# Designing a minibinder against a Paenibacillus larvae ligase domain

The target was an L-amino acid ligase C-terminal domain-containing protein from Paenibacillus larvae, and the sequence used may be just one domain of it. The site comprised a β-strand, the neighboring face of its sheet, and nearby loops and helices.

Target sequence: MGEDFDLRPTKKRGACIRFLLAEKGGTVRQWMGTENVMNIPGVVHFGFDKQVGDTVVMPPEKFMDFRLCYVIVEGDDTDDAILKAEQALANVRCMIE

Starting minibinder, 83 residues: LRISLDAAAIIDIPPGASAEDILAAADDAFKLMKKYLSGEPARVILRPPRRKQDAINAELRNSPNYEVVPKEDGVLEVVERLD

Structure prediction before any mutation:
């Protein structure tokens, strides 16, 4: 009985949803930096929770209304997906007045 | 050859959020993962306010749809109950 080695590698993949949160309430006036999100490798989806003209209400008045947008990313593992999600959102800005 | 997908949605819990608000946010995150990701299992990572892990766990632990598992780094992992 000769050599024995494992030929069945487990391919681990990860995924992450990351949300961009408002820092203040008000009315959404402009989105910036959104056009490059889908260029980050691994991004599966980018979605808006708020559009221009929408109001944003901060906690404690409303607890989940301050979500602005989200990205869904796949990567080599969950930590990789998290880093790519951060990269995808790094230059996204939502102007609220 | 096996492919394992480890999917997580990260939810920061604001101070004073009710269990109802938290579970609704988790439910939405599971729906998004199911819609856009092709793998299982999925989990939601709740990041509670400082020192609120135990209180929030106690409020959520009896959810009929979710199992909530406290972790050492202060987060709560949420998975769907299998039936």
């Amino acid at each position: 009985m000769g050599e024995d080695f494992d030929l069945r590698p487990t391919k681990k993949r990860g995924a992450c949803i990351r949300f961009l949160l408002a820092e203040k309430g008000g009315t959404v006036r402009q989105w910036m930096g959104t056009e490059n999100v889908m260029n980050i490798p691994g991004v599966v989806h980018f979605g808006f929770d708020k559009q221009v003209g929408d109001t944003v209400v901060m906690p404690p008045e409303k607890f989940m209304d301050f979500r602005l947008c989200y990205v869904i990313v796949e990567g080599d593992d969950t930590d990789d997906a998290i880093l790519k999600a951060e990269q995808a959102l790094a230059n996204v800005r939502c102007m609220i007045e | 050859l096996r492919i394992s997908l480890d999917a997580a949605a990260i939810i920061d819990i604001p101070p004073g959020a009710s269990a109802e608000d938290i579970l609704a946010a988790a439910d939405d995150a599971f729906k998004l993962m199911k819609k856009y990701l092709s793998g299982e299992p999925a989990r939601v990572i709740l990041r509670p306010p400082r020192r609120k892990q135990d209180a929030i766990n106690a409020e959520l632990r009896n959810s009929p749809n979710y199992e909530v598992v406290p972790k050492e780094d202060g987060v709560l992992e949420v998975v769907e109950r299998l039936d």

The binder's first strand paired with the target's strand from Lys11 to Ile17, while its first helix and flanking loops lay against the target's side chains. Each round made replacements in the template, the best design so far, and was compared with it. All structures and effects on binding described here came from calculation, not from experiment.

## The helix and the start of the strand

Round 1 combined A25P, D28Y and Y36R, for a large predicted loss. Binder position 28 traded its salt bridge with the target's Arg67 for contact with Arg67 and Phe19, and Arg36 lacked the tyrosine's hydrogen bond to target His45. Pro25 left target Met64 and may also have strained the helix, since proline has no backbone NH to donate.

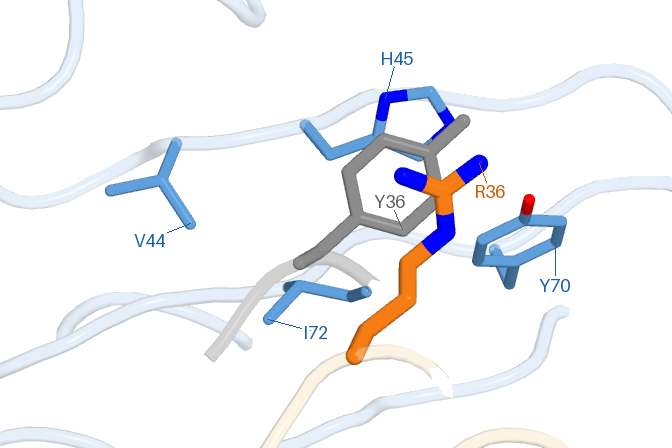
Y36R beside target Val44, His45, Tyr70 and Ile72, with the old side chain gray, the new one orange and the target's residues blue. Only one of the repeated predictions is pictured each time, with dashes for its possible hydrogen bonds; the text counts only contacts that most of the models share.

S4T, D21E and Y36I made a poorer predicted binder in round 2. Thr4 preserved the strand pairing, but Glu21 lost touch with the target's Phe63, and Ile36 reached target Ile72 but no longer His45. The salt bridge from binder Asp28 also disappeared, leaving several possible causes.

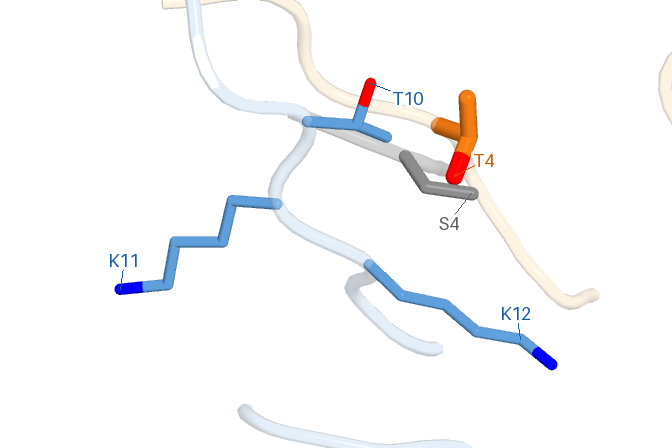
S4T beside target Thr10, Lys11 and Lys12.

Round 3 tried R2I, I3K and L5M, and the prediction hardly moved. The binder's backbone hydrogen bonds to target Lys11 were lost and Lys3 only grazed target Arg13, while Met5 reached target Ala15 and Glu74. Either this end of the strand mattered little or the changes offset each other.

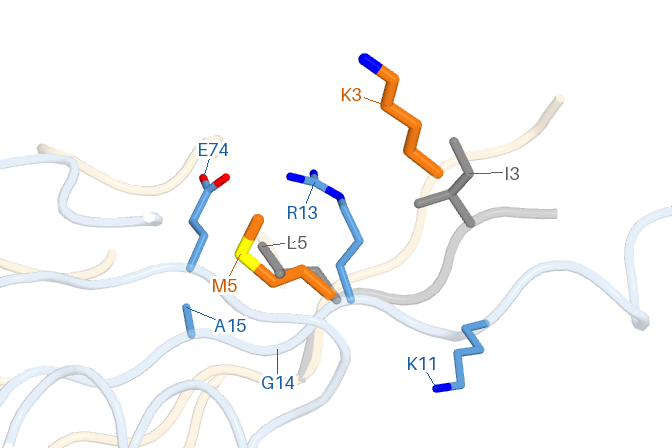
L5M and I3K with target Lys11, Arg13, Gly14, Ala15 and Glu74.

Y36W, alone in round 4, was disfavored by the calculation. Tryptophan still lay against the target's His45 and Ile72 but made no hydrogen bond to the histidine, and new bonds from binder Ser38 to target Glu74 did not compensate. Arginine and isoleucine had lost the same bond, suggesting that tyrosine's hydroxyl was useful here.

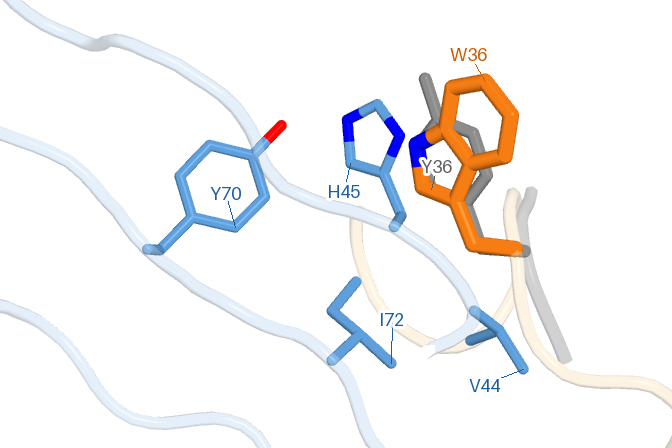
Y36W with target Val44, His45, Tyr70 and Ile72.

Round 5 brought A7G, L32S and L37D, and a large predicted loss. The complex could not be modelled reliably, so the new contacts were unknown. In the template, binder Leu32 had covered target Phe19 and Tyr70, and Leu37 had met target Ala15, Ile72 and Glu74. Polar replacements plausibly suited this mostly greasy surface badly, and glycine may have loosened the strand.

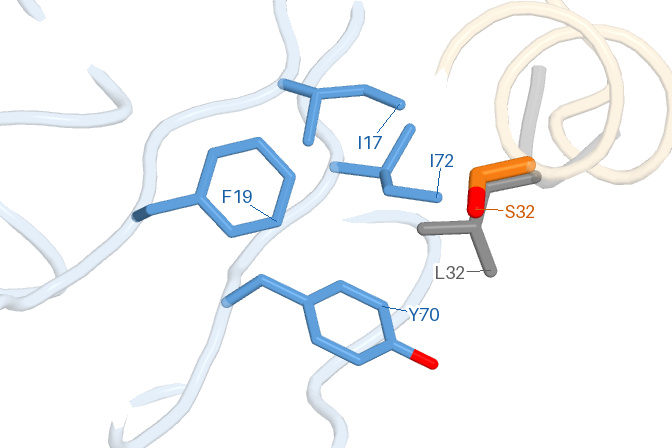
L32S, with the variant laid onto the earlier design's pose, near target Ile17, Phe19, Tyr70 and Ile72.

## The loop after the strand, and the sheet face

In round 6, A17M produced a predicted gain. Alanine had touched only the target's Phe63, whereas methionine reached Phe66 as well, and binder Ile11 took over from Pro14 against Phe63. A long, flexible, nonpolar side chain probably fitted well against the aromatic rings. This design became the template.

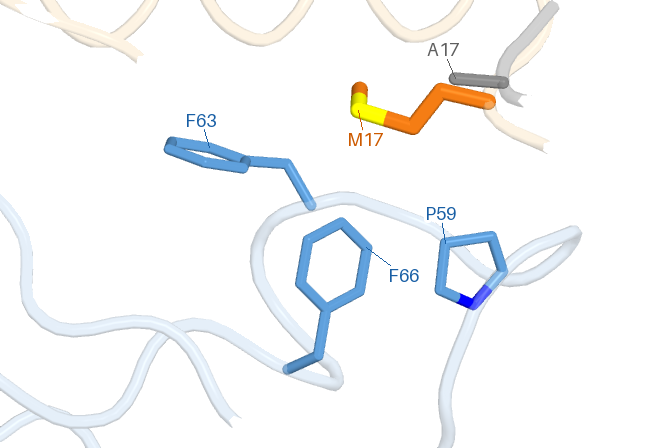
A17M, with the old binder laid onto the new pose, near target Pro59, Phe63 and Phe66.

With I3W, A8H and A9M, round 7 gave a much poorer predicted binder. His8 kept its backbone bonds and added contact with the target's Thr78 and Ile82, Met9 met target Ile17 and Phe19, and Trp3 lay by target Lys11 instead of Arg13. Binder Arg2 lost its pairing with Lys11, but the contacts did not clearly explain so large a drop.

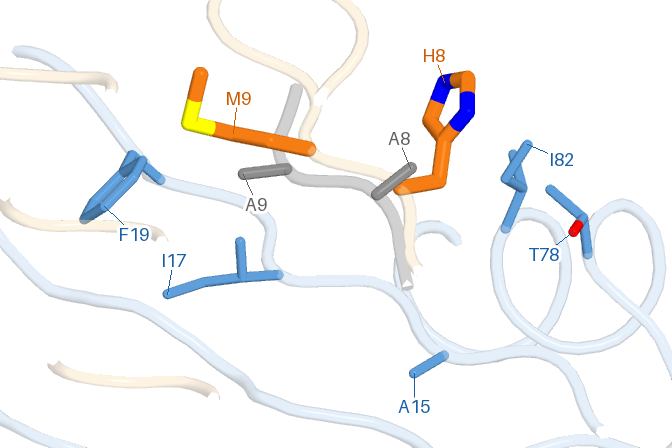
A8H and A9M with target Ala15, Ile17, Phe19, Thr78 and Ile82.

The calculation strongly disfavored round 8's A25E, L32K and L37I. Glu25 formed a salt bridge with the target's Arg67, and Ile37 kept leucine's partners. Lys32, however, put a positive charge on the hydrophobic face and close to that same arginine, a likely cost. Binder Ile11 also lost target Phe19 and Phe63, and the template's salt bridge from binder Asp12 to target Arg18 broke.

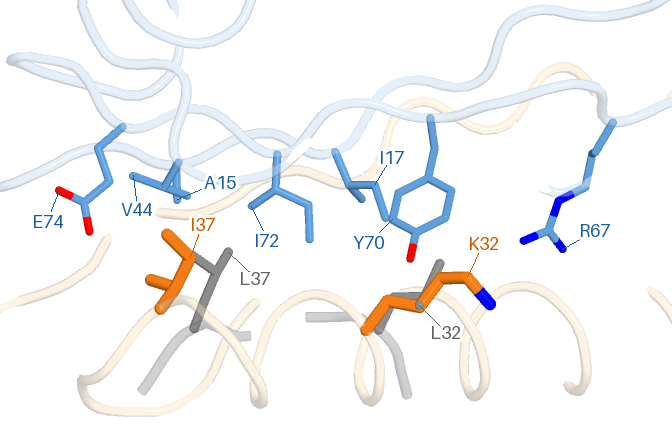
L32K and L37I with target Ala15, Ile17, Val44, Arg67, Tyr70, Ile72 and Glu74.

M33L led to a predicted loss in round 9. Both side chains rested against the target's Ile17 and nothing else visibly changed, so the contacts offered no explanation.

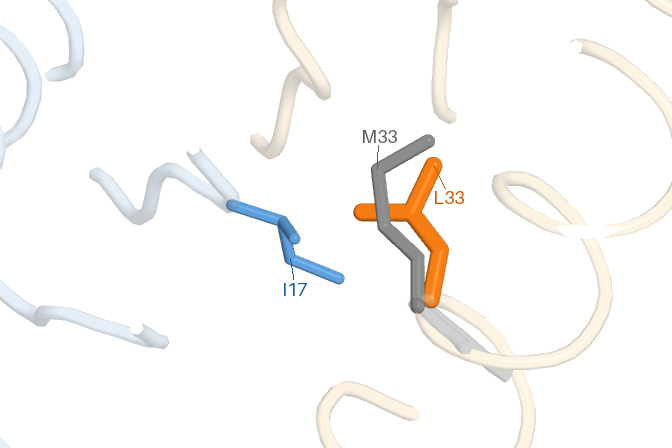
M33L beside target Ile17.

Round 10 introduced D12L, P15S and M17W, and predicted binding fell sharply. Leu12 gave up the salt bridge to the target's Arg18 and merely brushed target Leu21, while Ser15 lost proline's faint contact with target Pro59. Trp17 still reached both target phenylalanines, Phe63 and Phe66, so its part in the loss was unclear.

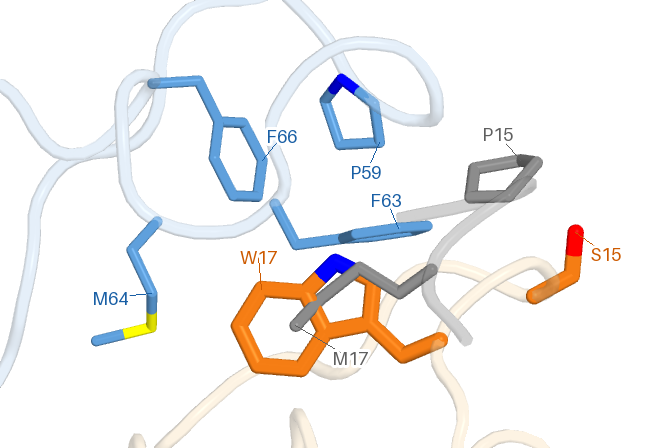
M17W and P15S with target Pro59, Phe63, Met64 and Phe66.

## The paired strand and its neighbors

D6E, A8S and I10K were strongly disfavored by the calculation in round 11. All three kept their backbone pairing, though Glu6 lost the side-chain hydrogen bond to the target's Thr78. Lys10 abandoned isoleucine's contacts with target Cys16 and Ile82, gaining a salt bridge to target Glu86 but sitting near the like charge of Arg18. That looked like a poor exchange, although it was not tested alone.

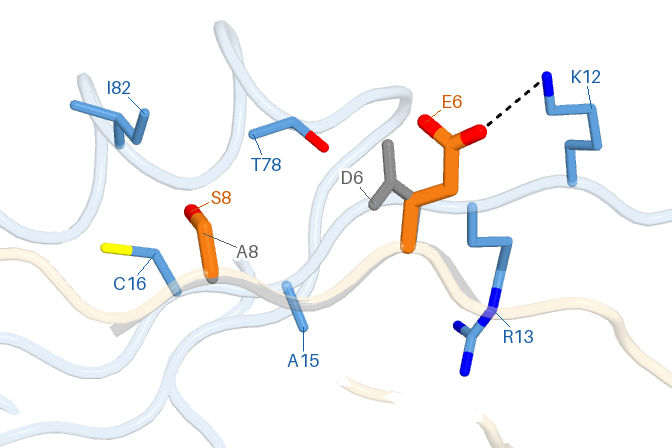
D6E and A8S with target Lys12, Arg13, Ala15, Cys16, Thr78 and Ile82.

Round 12's S4E left predicted binding essentially unchanged, and the template stayed as it was. Glutamate made the same backbone hydrogen bonds to the target's Lys11 and Arg13 as serine had. This position seemed to work through its main chain.

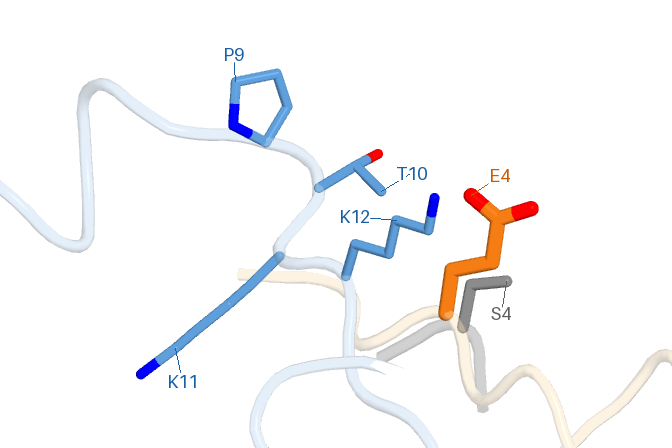
S4E beside target Pro9, Thr10, Lys11 and Lys12.

A large predicted loss followed A8P, I11Y and P15M in round 13. Pro8 no longer paired with the target's Ala15 and Ile17, as expected of a residue without a backbone NH. Tyr11 lost target Phe19 and Phe63, and Met15 found no lasting partner. The binder shifted on the target and came unpaired from Lys11 too.

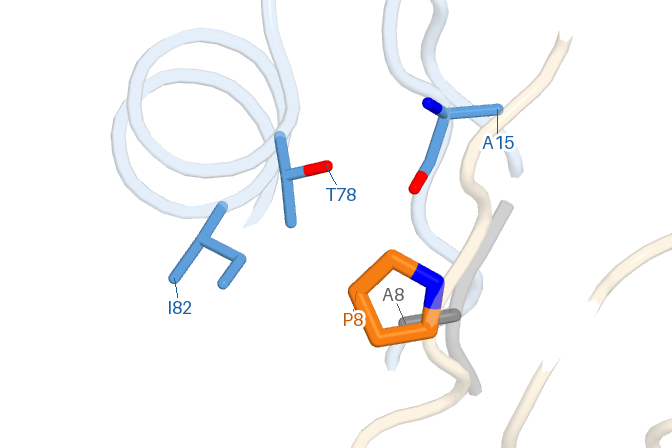
A8P near target Ala15, Thr78 and Ile82.

Round 14 tested M17I, which was a poorer predicted binder. Isoleucine touched the target's Pro60 instead of Phe63 and Phe66. Hydrophobicity alone was apparently not enough, and the shorter, β-branched side chain probably lacked methionine's reach.

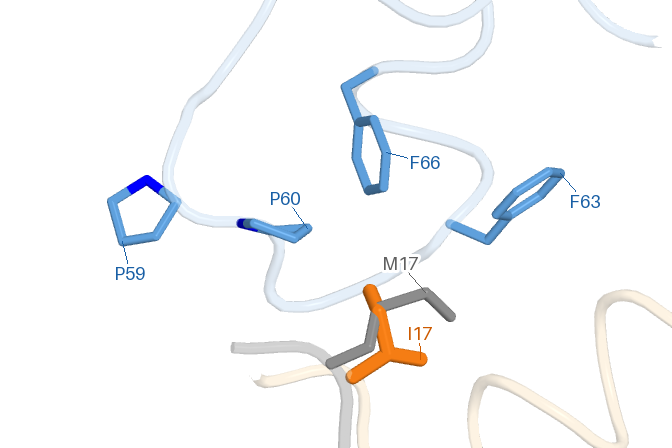
M17I with target Pro59, Pro60, Phe63 and Phe66.

On its own, I10Y caused a large predicted loss in round 15. Tyrosine retained the backbone bond to the target's Ile17 and the contact with Ile82, but lost Cys16. The neighboring salt bridge from binder Asp12 to target Arg18 also vanished. The ring was probably too bulky for the space that isoleucine had filled.

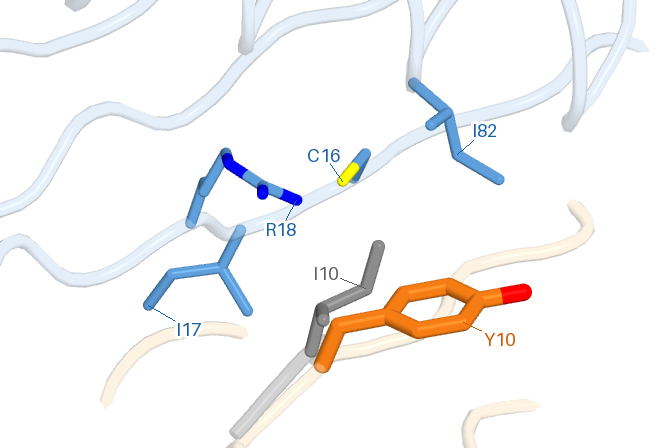
I10Y with target Cys16, Ile17, Arg18 and Ile82.

Round 16 joined I10Y with L1M and R43Q, and was strongly disfavored by the calculation. Here Tyr10 lay against the target's Arg18, away from both Cys16 and Ile82, and binder Asp12 again lost its salt bridge. Met1 picked up target Lys11, while Gln43 dropped a marginal contact with target Thr78. Given round 15, the tyrosine could have accounted for the result.

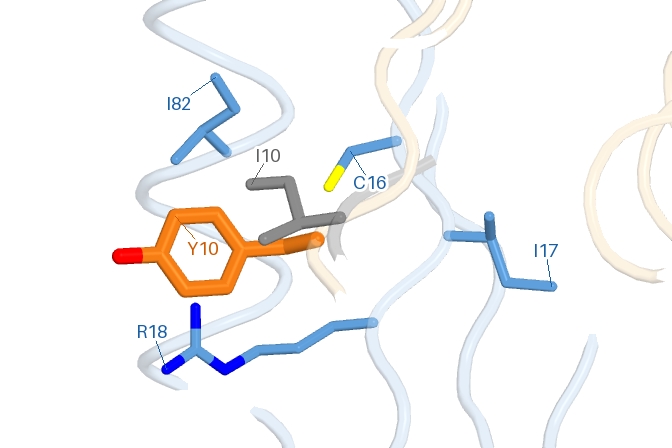
I10Y in the round 16 variant, with target Cys16, Ile17, Arg18 and Ile82.

## The strand and the loop after the helix

D6G, L32M and L37Q yielded a much poorer predicted binder in round 17. Gly6 kept its backbone bonds but had no side chain to offer the target's Thr78, and Met32 still covered target Phe19 and Tyr70. Gln37 lost leucine's contacts with target Ala15 and Ile72, and the strand came unpaired from target Lys11. Lost hydrophobic contact and a floppier strand were both plausible causes.

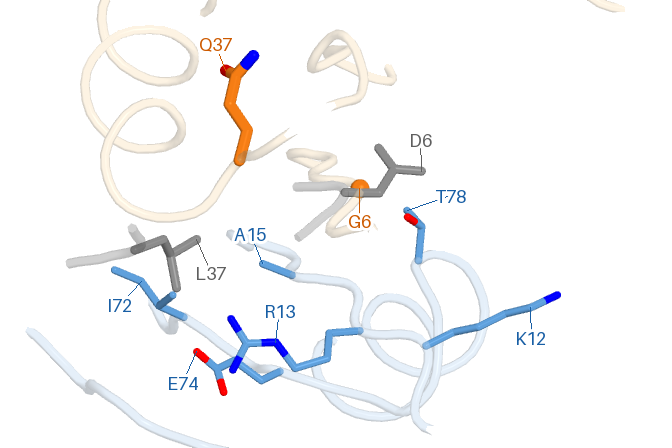
D6G and L37Q with target Lys12, Arg13, Ala15, Ile72, Glu74 and Thr78.

Round 18 combined D6N, A8V and L37F, and was favored by the calculation. Val8, a good strand former, kept its backbone bonds and nestled against the target's Cys16, Thr78 and Ile82. Phe37 held target Ala15 and Ile72 and extended to Glu74. Asn6 stayed paired but lost the hydrogen bonds to Thr78, which were thus dispensable in this combination. Better nonpolar filling may have driven the gain, though no replacement was isolated. All three entered the template.

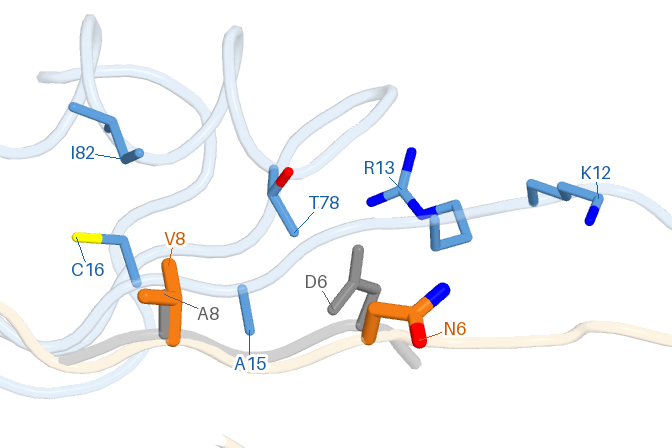
A8V and D6N with target Lys12, Arg13, Ala15, Cys16, Thr78 and Ile82.

L1I made no appreciable difference to predicted binding in round 19 and was not kept. Leucine had touched the target's Pro9 and Lys11, and isoleucine touched only Lys11, suggesting that the binder's tip contributed little.

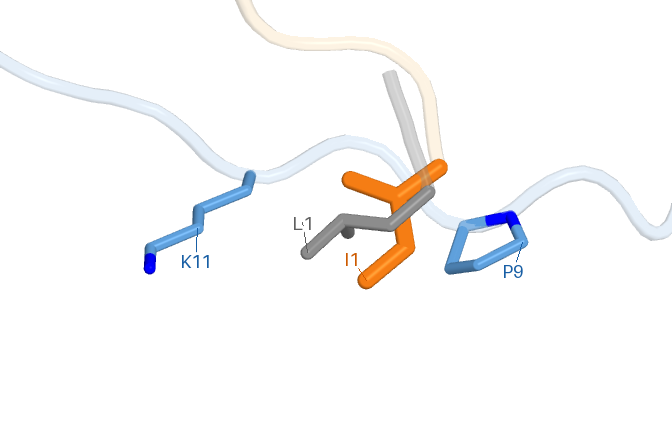
L1I beside target Pro9 and Lys11.

## What the target wants from a binder

The best design was that of round 18, carrying D6N, A8V, A17M and L37F. It was a much better predicted binder than the start, and its interface was modelled with confidence.

Final sequence: LRISLNAVAIIDIPPGMSAEDILAAADDAFKLMKKYFSGEPARVILRPPRRKQDAINAELRNSPNYEVVPKEDGVLEVVERLD

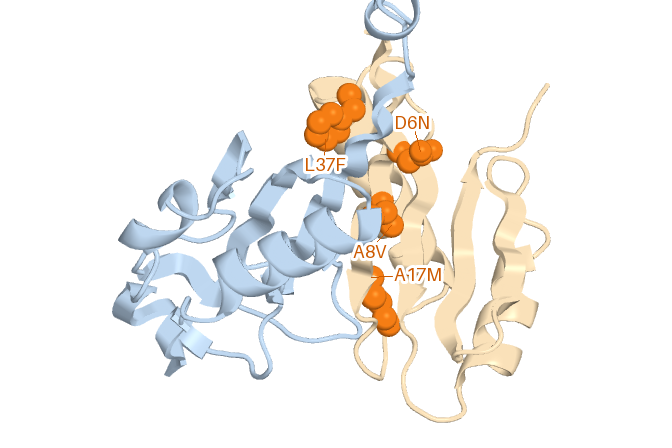
The whole final complex, with the target pale blue, the binder pale orange and the side chains that differ from the start shown as orange spheres.

The predictions favored an unbroken strand pairing, with binder positions 4, 6, 8 and 10 bonded to the target's backbone from Lys11 to Ile17. Positions 1 to 5 tolerated several replacements. Further along, compact aliphatic side chains were preferred against target Cys16 and Ile82: isoleucine at binder position 10 and, as part of a combination, valine at 8. The best design also retained Ile11 against target Phe19 and Phe63, and Asp12 opposite target Arg18.

Beyond the strand, the calculation favored methionine at binder position 17, reaching target Phe63 and Phe66, and methionine over leucine at 33. At 36 it preferred a tyrosine hydrogen-bonded to target His45. Hydrophobic residues at 32 and 37, leucine and phenylalanine in the best design, covered the target's sheet face from Phe19 and Tyr70 to Ala15 and Ile72.

The clearest things to avoid, from single replacements, were tyrosine at binder position 10, isoleucine at 17, leucine at 33 and tryptophan at 36. Less certainly, because they came in combinations, the predictions also went against proline or glycine in the middle of the paired strand, proline in the helix, and polar or charged residues at 10, 32 and 37. Designs that gained a salt bridge while putting a charge on a hydrophobic patch were still much poorer predicted binders.